Engineer: What surface does this nanobody cover?

Analyst: It covers a patch of helices, with an adjoining strand and loop, on a tyrosine specific protein phosphatases domain-containing protein from Bacillales. All structures and binding effects here are computed rather than measured.

Engineer: The target is: MIHQPPDWDSKFGYSEILKEQLYIGGEDDIDELLYGTIESRNLNGKGSFFESPMPQIDTWIDLRDHRPNNRKIYIPTEVEYFSLPFADGSYIEAEQILPKAKEVLTNKLNNGNRVLVTCHQGRSRSALLVLWYLAETLGSYSEAFKVLKDKRYIIKPDRNFSPFLEEWKRIYL

The starting nanobody, numbered sequentially rather than by an antibody scheme, is: QLQLVESGGGLVQAGGSMRLSCAASRNDDIRLYGWHRQAPGKQRELVAKIAVRSIDYADSVKGRFTISRDNTKNTVYLQMNSLKVEDTAVYYCAALVREDMEYYWGQGTQVTVSS

Backbone model:
């Protein structure tokens, strides 16, 4: 199969990185995983379906920087929400936030939680976090990158994040 | 399918020691073994994990517990020393299989620490 450049309209969806346990996506992919079905987009005002199905995730790590036009999403009470914002392409902000985000992600996955990691498009900031987790978990940056790219070929961490990637290449041989 | 079988649990007095074993049924490409525990009424928590390049422990067990693996036997161990009543839990073995990025879990072994 020939891999082609991604089409950047909003139709790509979420990607499963650890089977039934870790997902990565953009802000347009959140409803499907929070509410477990396509009907979840109609749950505001309809209690029965929303109240019956278990969400596919129990943890949402949201890396979007705070903007007035961010998509607003109702979070079910059974889903734990972590706002860990940093601007895409901001190395300085990423350096401040990413270690805590990695700690939260790692702890939740070790406890058996079902986790969604998002930013705006699930390409840069969320890929950066998940890549670090995979590199540590697999003990190899090259294997981590291959796994992530094979499961979500549209990932492309911002070039300003390259110092993180170069360090992880050295640490996780 | 990969099966994980824990053994070595039981009753022990506080201050004592116990070793848990977890045998994998196949020689799969297992990239990470972990020991987790679940006390009554609590969420399951990581105790220790061993990956290709790292070993990590929960703060509550550092210095008392040691994880190790024997790749020739497809077995991971948890040596538990200086046991406390708070260590009472069902202990679960976990393994991450590289082929499909799937975690497999054992059925658990009870550890009970009496005062």
């Amino acid at each position: 199969m020939i891999h082609q450049p991604p089409d950047w309209d909003s139709k790509f969806g979420y990607s499963e990185i650890l089977k039934e346990q870790l997902y990565i996506g953009g802000e347009d992919d959140i409803d499907e995983l929070l509410y477990g079905t396509i009907e979840s987009r109609n749950l505001n005002g309809k209690g029965s379906f929303f109240e019956s199905p278990m969400p596919q995730i129990d943890t949402w790590i949201d890396l979007r920087d705070h903007r007035p036009n961010n998509r607003k999403i109702y979070i079910p009470t059974e889903v734990e929400y972590f706002s860990l914002p940093f601007a895409d392409g901001s190395y300085i902000e990423a350096e401040q936030i990413l270690p805590k985000a990695k700690e939260v992600l790692t702890n939740k996955l070790n406890n058996g939680n079902r986790v969604l990691v998002t930013c705006h498009q699930g390409r840069s900031r969320s890929a950066l976090l998940v890549l670090w987790y995979l590199a540590e978990t697999l003990g190899s940056y090259s294997e981590a990158f291959k796994v992530l790219k094979d499961k979500r070929y549209i990932i492309k961490p911002d070039r300003n994040f390259s110092p993180f990637l170069e360090e992880w290449k050295r640490i996780y041989l | 399918q990969l099966q994980l079988v824990e053994s070595g649990g039981g009753l022990v007095q506080a201050g004592g020691s116990m070793r848990l074993s977890c045998a994998a049924s196949r020689n799969d490409d297992i990239r990470l073994y972990g020991w987790h525990r679940q006390a009554p009424g609590k969420q399951r928590e990581l105790v220790a994990k061993i990956a290709v390049r790292s070993i990590d422990y929960a703060d509550s067990v550092k210095g008392r517990f040691t994880i190790s693996r024997d790749n020739t036997k497809n077995t991971v161990y948890l040596q538990m020393n200086s046991l406390k009543v708070e260590d009472t839990a069902v202990y679960y073995c976990a393994a991450l299989v590289r082929e499909d990025m799937e975690y497999y879990w054992g059925q658990g072994t009870q550890v009970t620490v009496s005062s």

Does S54R confer improved recognition of the target?

Analyst: No, predicted recognition worsens. S54, in CDR2, only grazes target E136. With arginine there, the model cannot place the binder reliably, so contacts don't explain the loss. Serine stays.

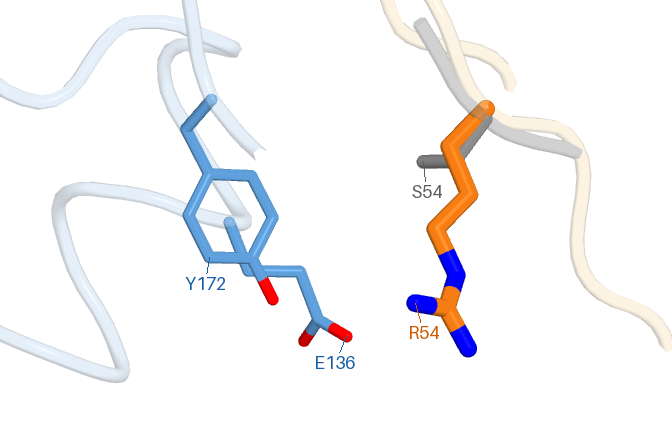
S54R laid onto the earlier pose, with the old side chain gray, the new one orange, and target E136 and Y172 blue. Dashes in these pictures mark polar contacts in a single prediction; the text follows the consensus of the predictions, so the two can differ.

Engineer: Would L96F leave the nanobody binding any differently from the parent sequence?

Analyst: Yes, it is predicted to bind more strongly, and L96F is carried forward. In CDR3, leucine hardly reaches target L18 and T137, whereas phenylalanine rests against both, probably filling spare space. Binder K49 gains a salt bridge to target E136, and binder V52 and R53 meet target G139 and Y172. Meanwhile, the binder loses its hydrogen bond and salt bridge to target K19 and its contact with target K151.

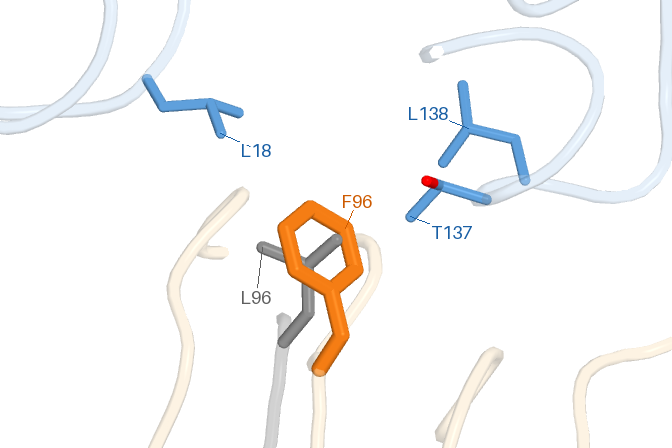
L96F with target L18, T137 and L138.

Engineer: I'm deciding whether to order the Y103W variant. Does it bind better or worse than the parent sequence?

Analyst: Better, by prediction, so Y103W is kept. This CDR3 tyrosine hydrogen-bonds to target N110 and Y133. Tryptophan retains only the Y133 bond but also lies against target T137. Its broader ring may more than repay that loss, along with the lost packing of binder V52 and R53.

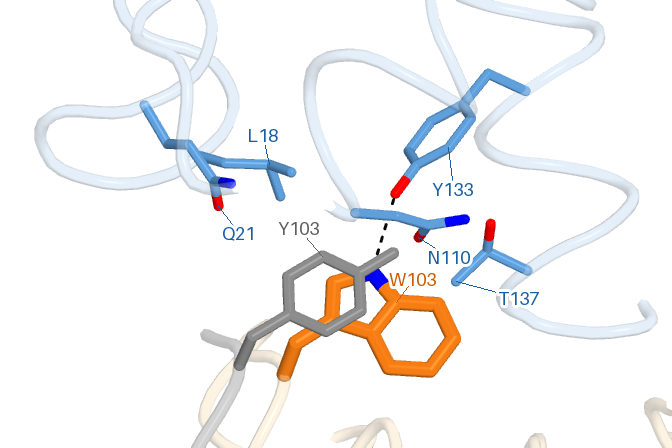
Y103W with target N110, Y133 and T137.

Engineer: What does R31K do to the strength of the complex?

Analyst: It greatly weakens the modelled complex, so arginine stays. R31, in CDR1, leans on target L138, hydrogen-bonds to its backbone and forms a salt bridge with target E143. Lysine preserves the packing and salt bridge but not the hydrogen bond. Charge alone seems insufficient, perhaps because arginine's branched tip can serve two partners. Nearby, binder R98 also takes over from M101 against target L138.

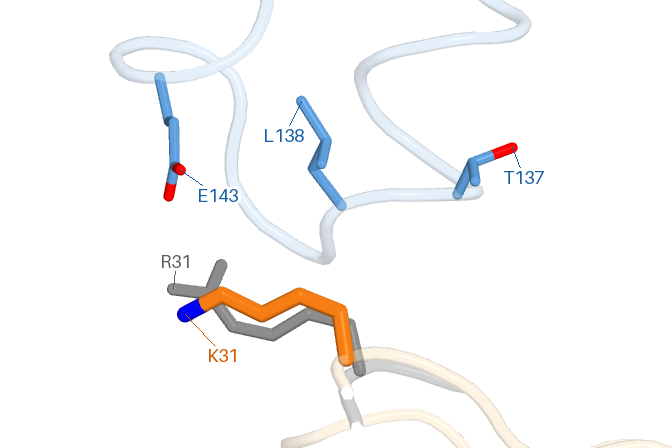
R31K with target T137, L138 and E143.

Engineer: Does R31Y disrupt association with the target?

Analyst: Yes, predicted association is severely disrupted, and the replacement is dropped. No dependable pose emerges. Tyrosine cannot form arginine's salt bridge with target E143, and its rigid ring may fit poorly beside target L138.

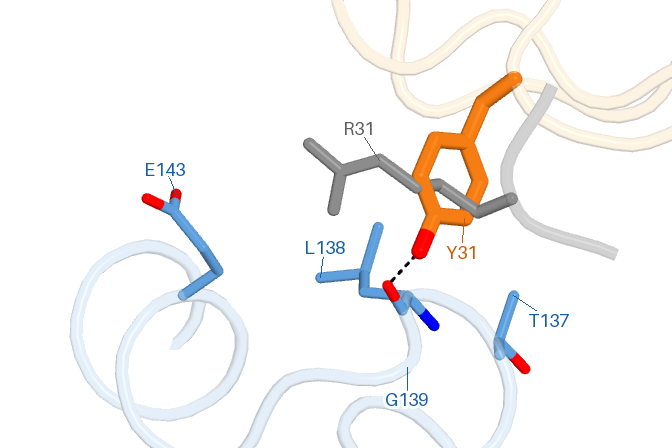
R31Y with target L138, G139 and E143.

Engineer: Does L32Y improve recognition?

Analyst: No, computed recognition worsens, so leucine remains. L32, in CDR1, sits against target T137, while tyrosine only brushes it. The larger, flatter side chain apparently fits less well. Binder R98 again replaces M101 against target L138.

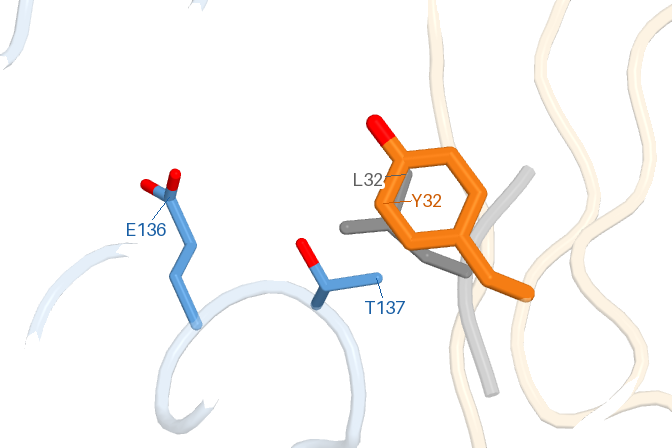
L32Y with target E136 and T137.

Engineer: Would A51V make the nanobody bind any differently?

Analyst: Yes, more strongly in the prediction, and A51V joins the parent sequence. This CDR2 alanine has no lasting target contact, while valine skims the target from E136 to G139. Its extra methyl groups may improve the fit, though the benefit could be indirect: binder Q43 gains contact with target N111, and target L138 trades binder M101 for R98. That trade also occurs in poorer variants, so it cannot explain the outcome alone.

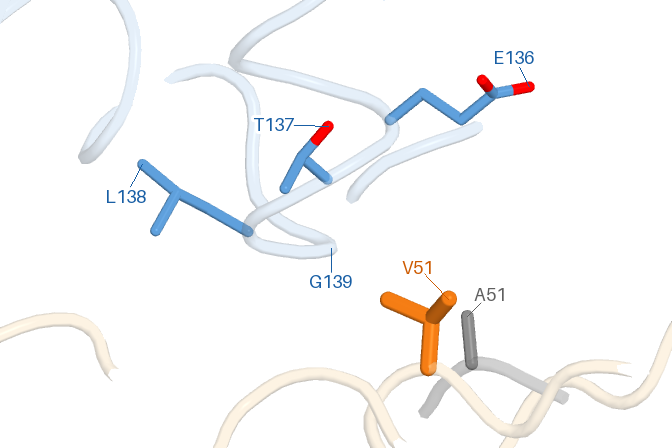
A51V with target E136, T137, L138 and G139.

Engineer: If I order the W103I variant, should I expect better or worse binding?

Analyst: Much worse; predicted binding drops sharply, and tryptophan stays. Isoleucine gives up the hydrogen bond to target Y133 and the contact with T137, touching target L18 instead. Binder M101 regains its links to target K19 and K151, but that doesn't compensate. The site seems to prefer a ring bearing a hydrogen-bond donor, which both tyrosine and tryptophan offer.

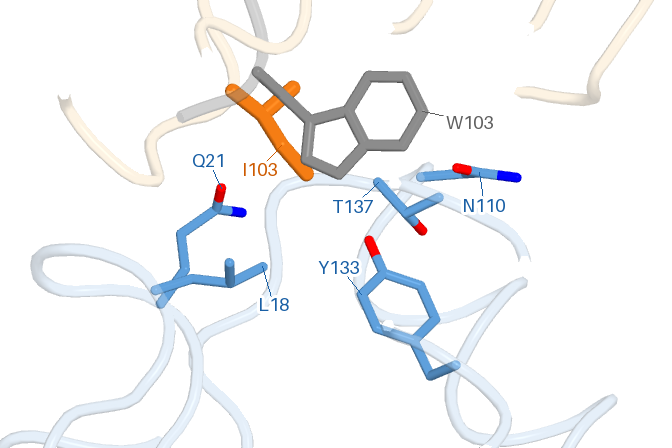
W103I with target L18, Y133 and T137.

Engineer: What does R53G do to the strength of the complex?

Analyst: Nothing notable is predicted. Neither arginine nor glycine holds a steady target contact at this CDR2 position, which probably explains the tolerance. The parent sequence keeps R53.

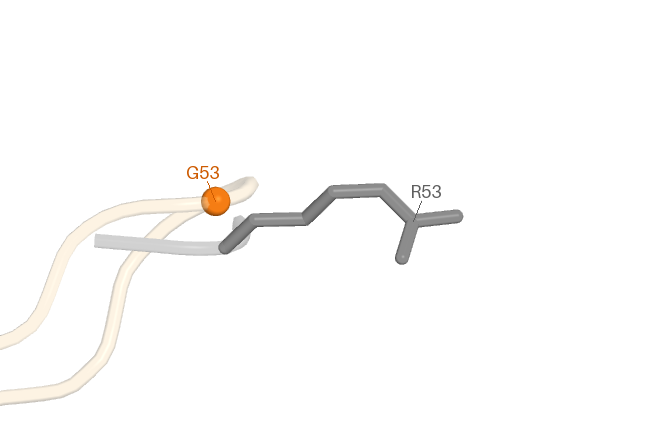
R53G, with no target residue close enough to be drawn.

Engineer: Does W103E disrupt association?

Analyst: Yes, modelled association suffers badly, so W103 is retained. The variant has no reliable placement. Glutamate removes the ring that covers target T137 and the donor for target Y133, and partly burying its charge would probably be costly.

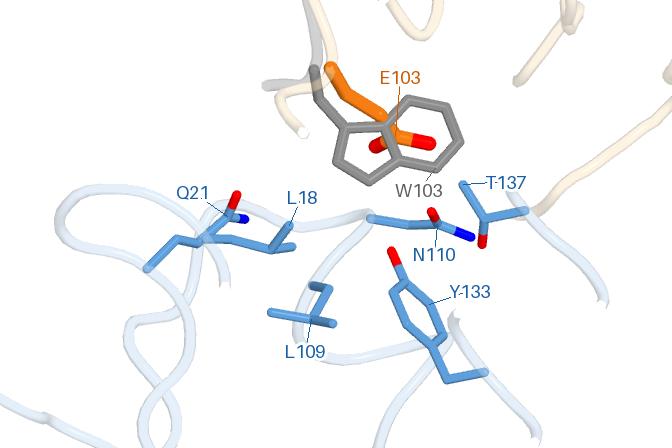
W103E laid onto the earlier pose, with target L18, Y133 and T137.

Engineer: Does V52Q+S54R confer improved recognition?

Analyst: Yes, predicted recognition improves, and both CDR2 replacements are kept. Valine only grazes target L138 and G139, while the longer glutamine settles against G139. Serine has no steady contact here, whereas arginine lightly touches target E136, I171 and Y172. Extra reach may help, but neither replacement can take the credit separately. S54R alone scores worse in the starting design, so its effect may depend on its surroundings.

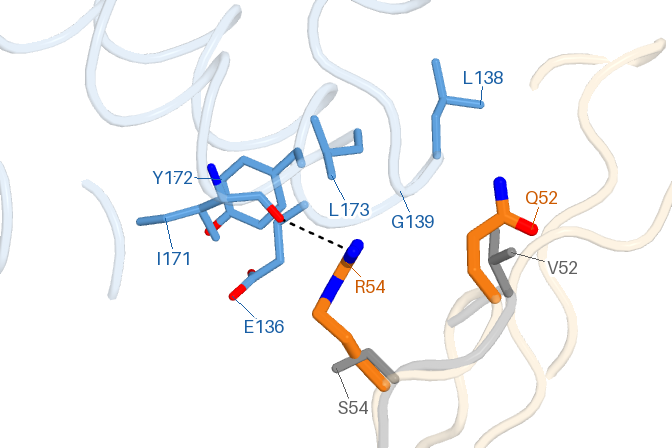
V52Q+S54R with target E136, G139, I171 and Y172.

Engineer: Would M101L leave binding any different from the parent sequence?

Analyst: No, computed binding is essentially the same, and methionine stays. In CDR3, M101 touches target L18 and V147, while leucine keeps only V147. Either hydrophobic side chain seems adequate, perhaps because binder F96 already covers target L18.

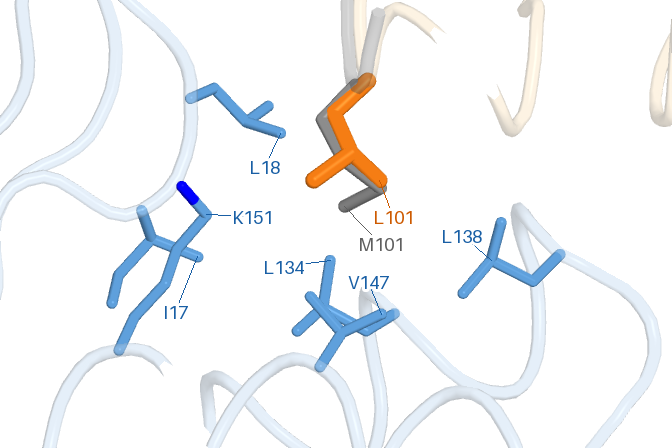
M101L with target L18, L138 and V147.

Engineer: I'm considering the R98L variant. Does it bind better or worse?

Analyst: Worse; predicted binding drops, so R98 remains. This CDR3 arginine rests on target L138 and pairs with target E143. Leucine keeps the packing but loses the salt bridge, the likeliest cause, although contacts also shift at binder Q43, V51 and M101.

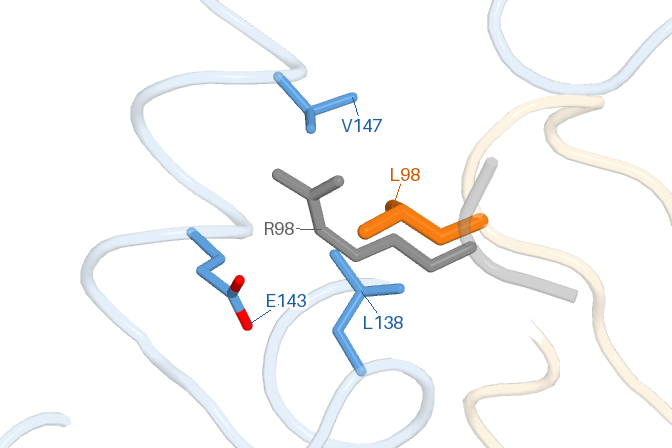
R98L with target L138, E143 and V147.

Engineer: How does F96T affect the strength of the complex?

Analyst: It is predicted to weaken it greatly, and phenylalanine stays. F96 now spans target L18, T137 and L138, while the threonine variant gives no trustworthy pose. A small polar side chain presumably leaves that largely hydrophobic patch unfilled.

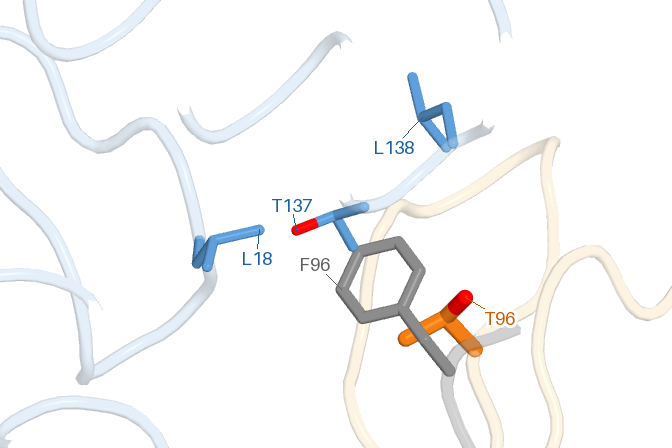
F96T with target L18, T137 and L138.

Engineer: Does L32E+F96L disrupt association?

Analyst: Yes, predicted association is disrupted, and neither replacement is kept. Glutamate at binder position 32 hardly touches target T137, where leucine sits snugly. Leucine at 96 holds target T137 but loses L18 and L138. New framework contacts from binder R44 to target N110 and N111 don't make up the difference. Reduced packing is a plausible cause, consistent with the earlier L96F result, but glutamate's share isn't isolated.

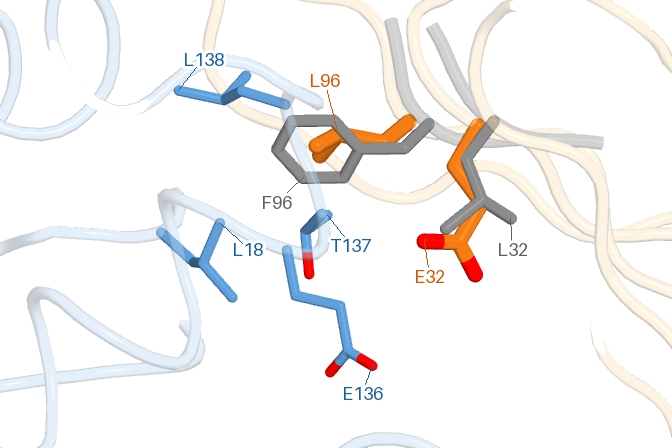
L32E+F96L with target L18, E136, T137 and L138.

Engineer: Which design comes out best overall?

Analyst: The one carrying A51V+V52Q+S54R+L96F+Y103W. It is predicted to bind far better than the start, with a confidently modelled interface. Its sequence is: QLQLVESGGGLVQAGGSMRLSCAASRNDDIRLYGWHRQAPGKQRELVAKIVQRRIDYADSVKGRFTISRDNTKNTVYLQMNSLKVEDTAVYYCAAFVREDMEWYWGQGTQVTVSS

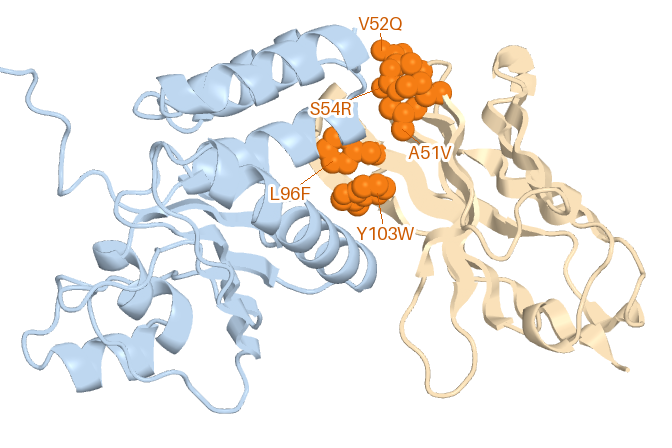
The whole final complex, with the target pale blue, the binder pale orange and the side chains that differ from the start as orange spheres.

Engineer: So what does this target want from a binder?

Analyst: The predictions favor aromatic packing around target L18, T137 and L138, bordered by salt bridges. On the binder, that means phenylalanine at 96, tryptophan at 103 with its hydrogen bond to target Y133, and leucine at 32. Arginines at 31 and 98 pair with target E143, and binder K49, never varied, pairs with target E136.

In CDR2, the predictions favor valine at 51 and the combination of glutamine at 52 with arginine at 54. Binder position 53 tolerates glycine, and 101 tolerates leucine. They argue against smaller, nonaromatic side chains at 96 or 103, tyrosine at 31 or 32, leucine at 98, and even the charge-preserving lysine at 31.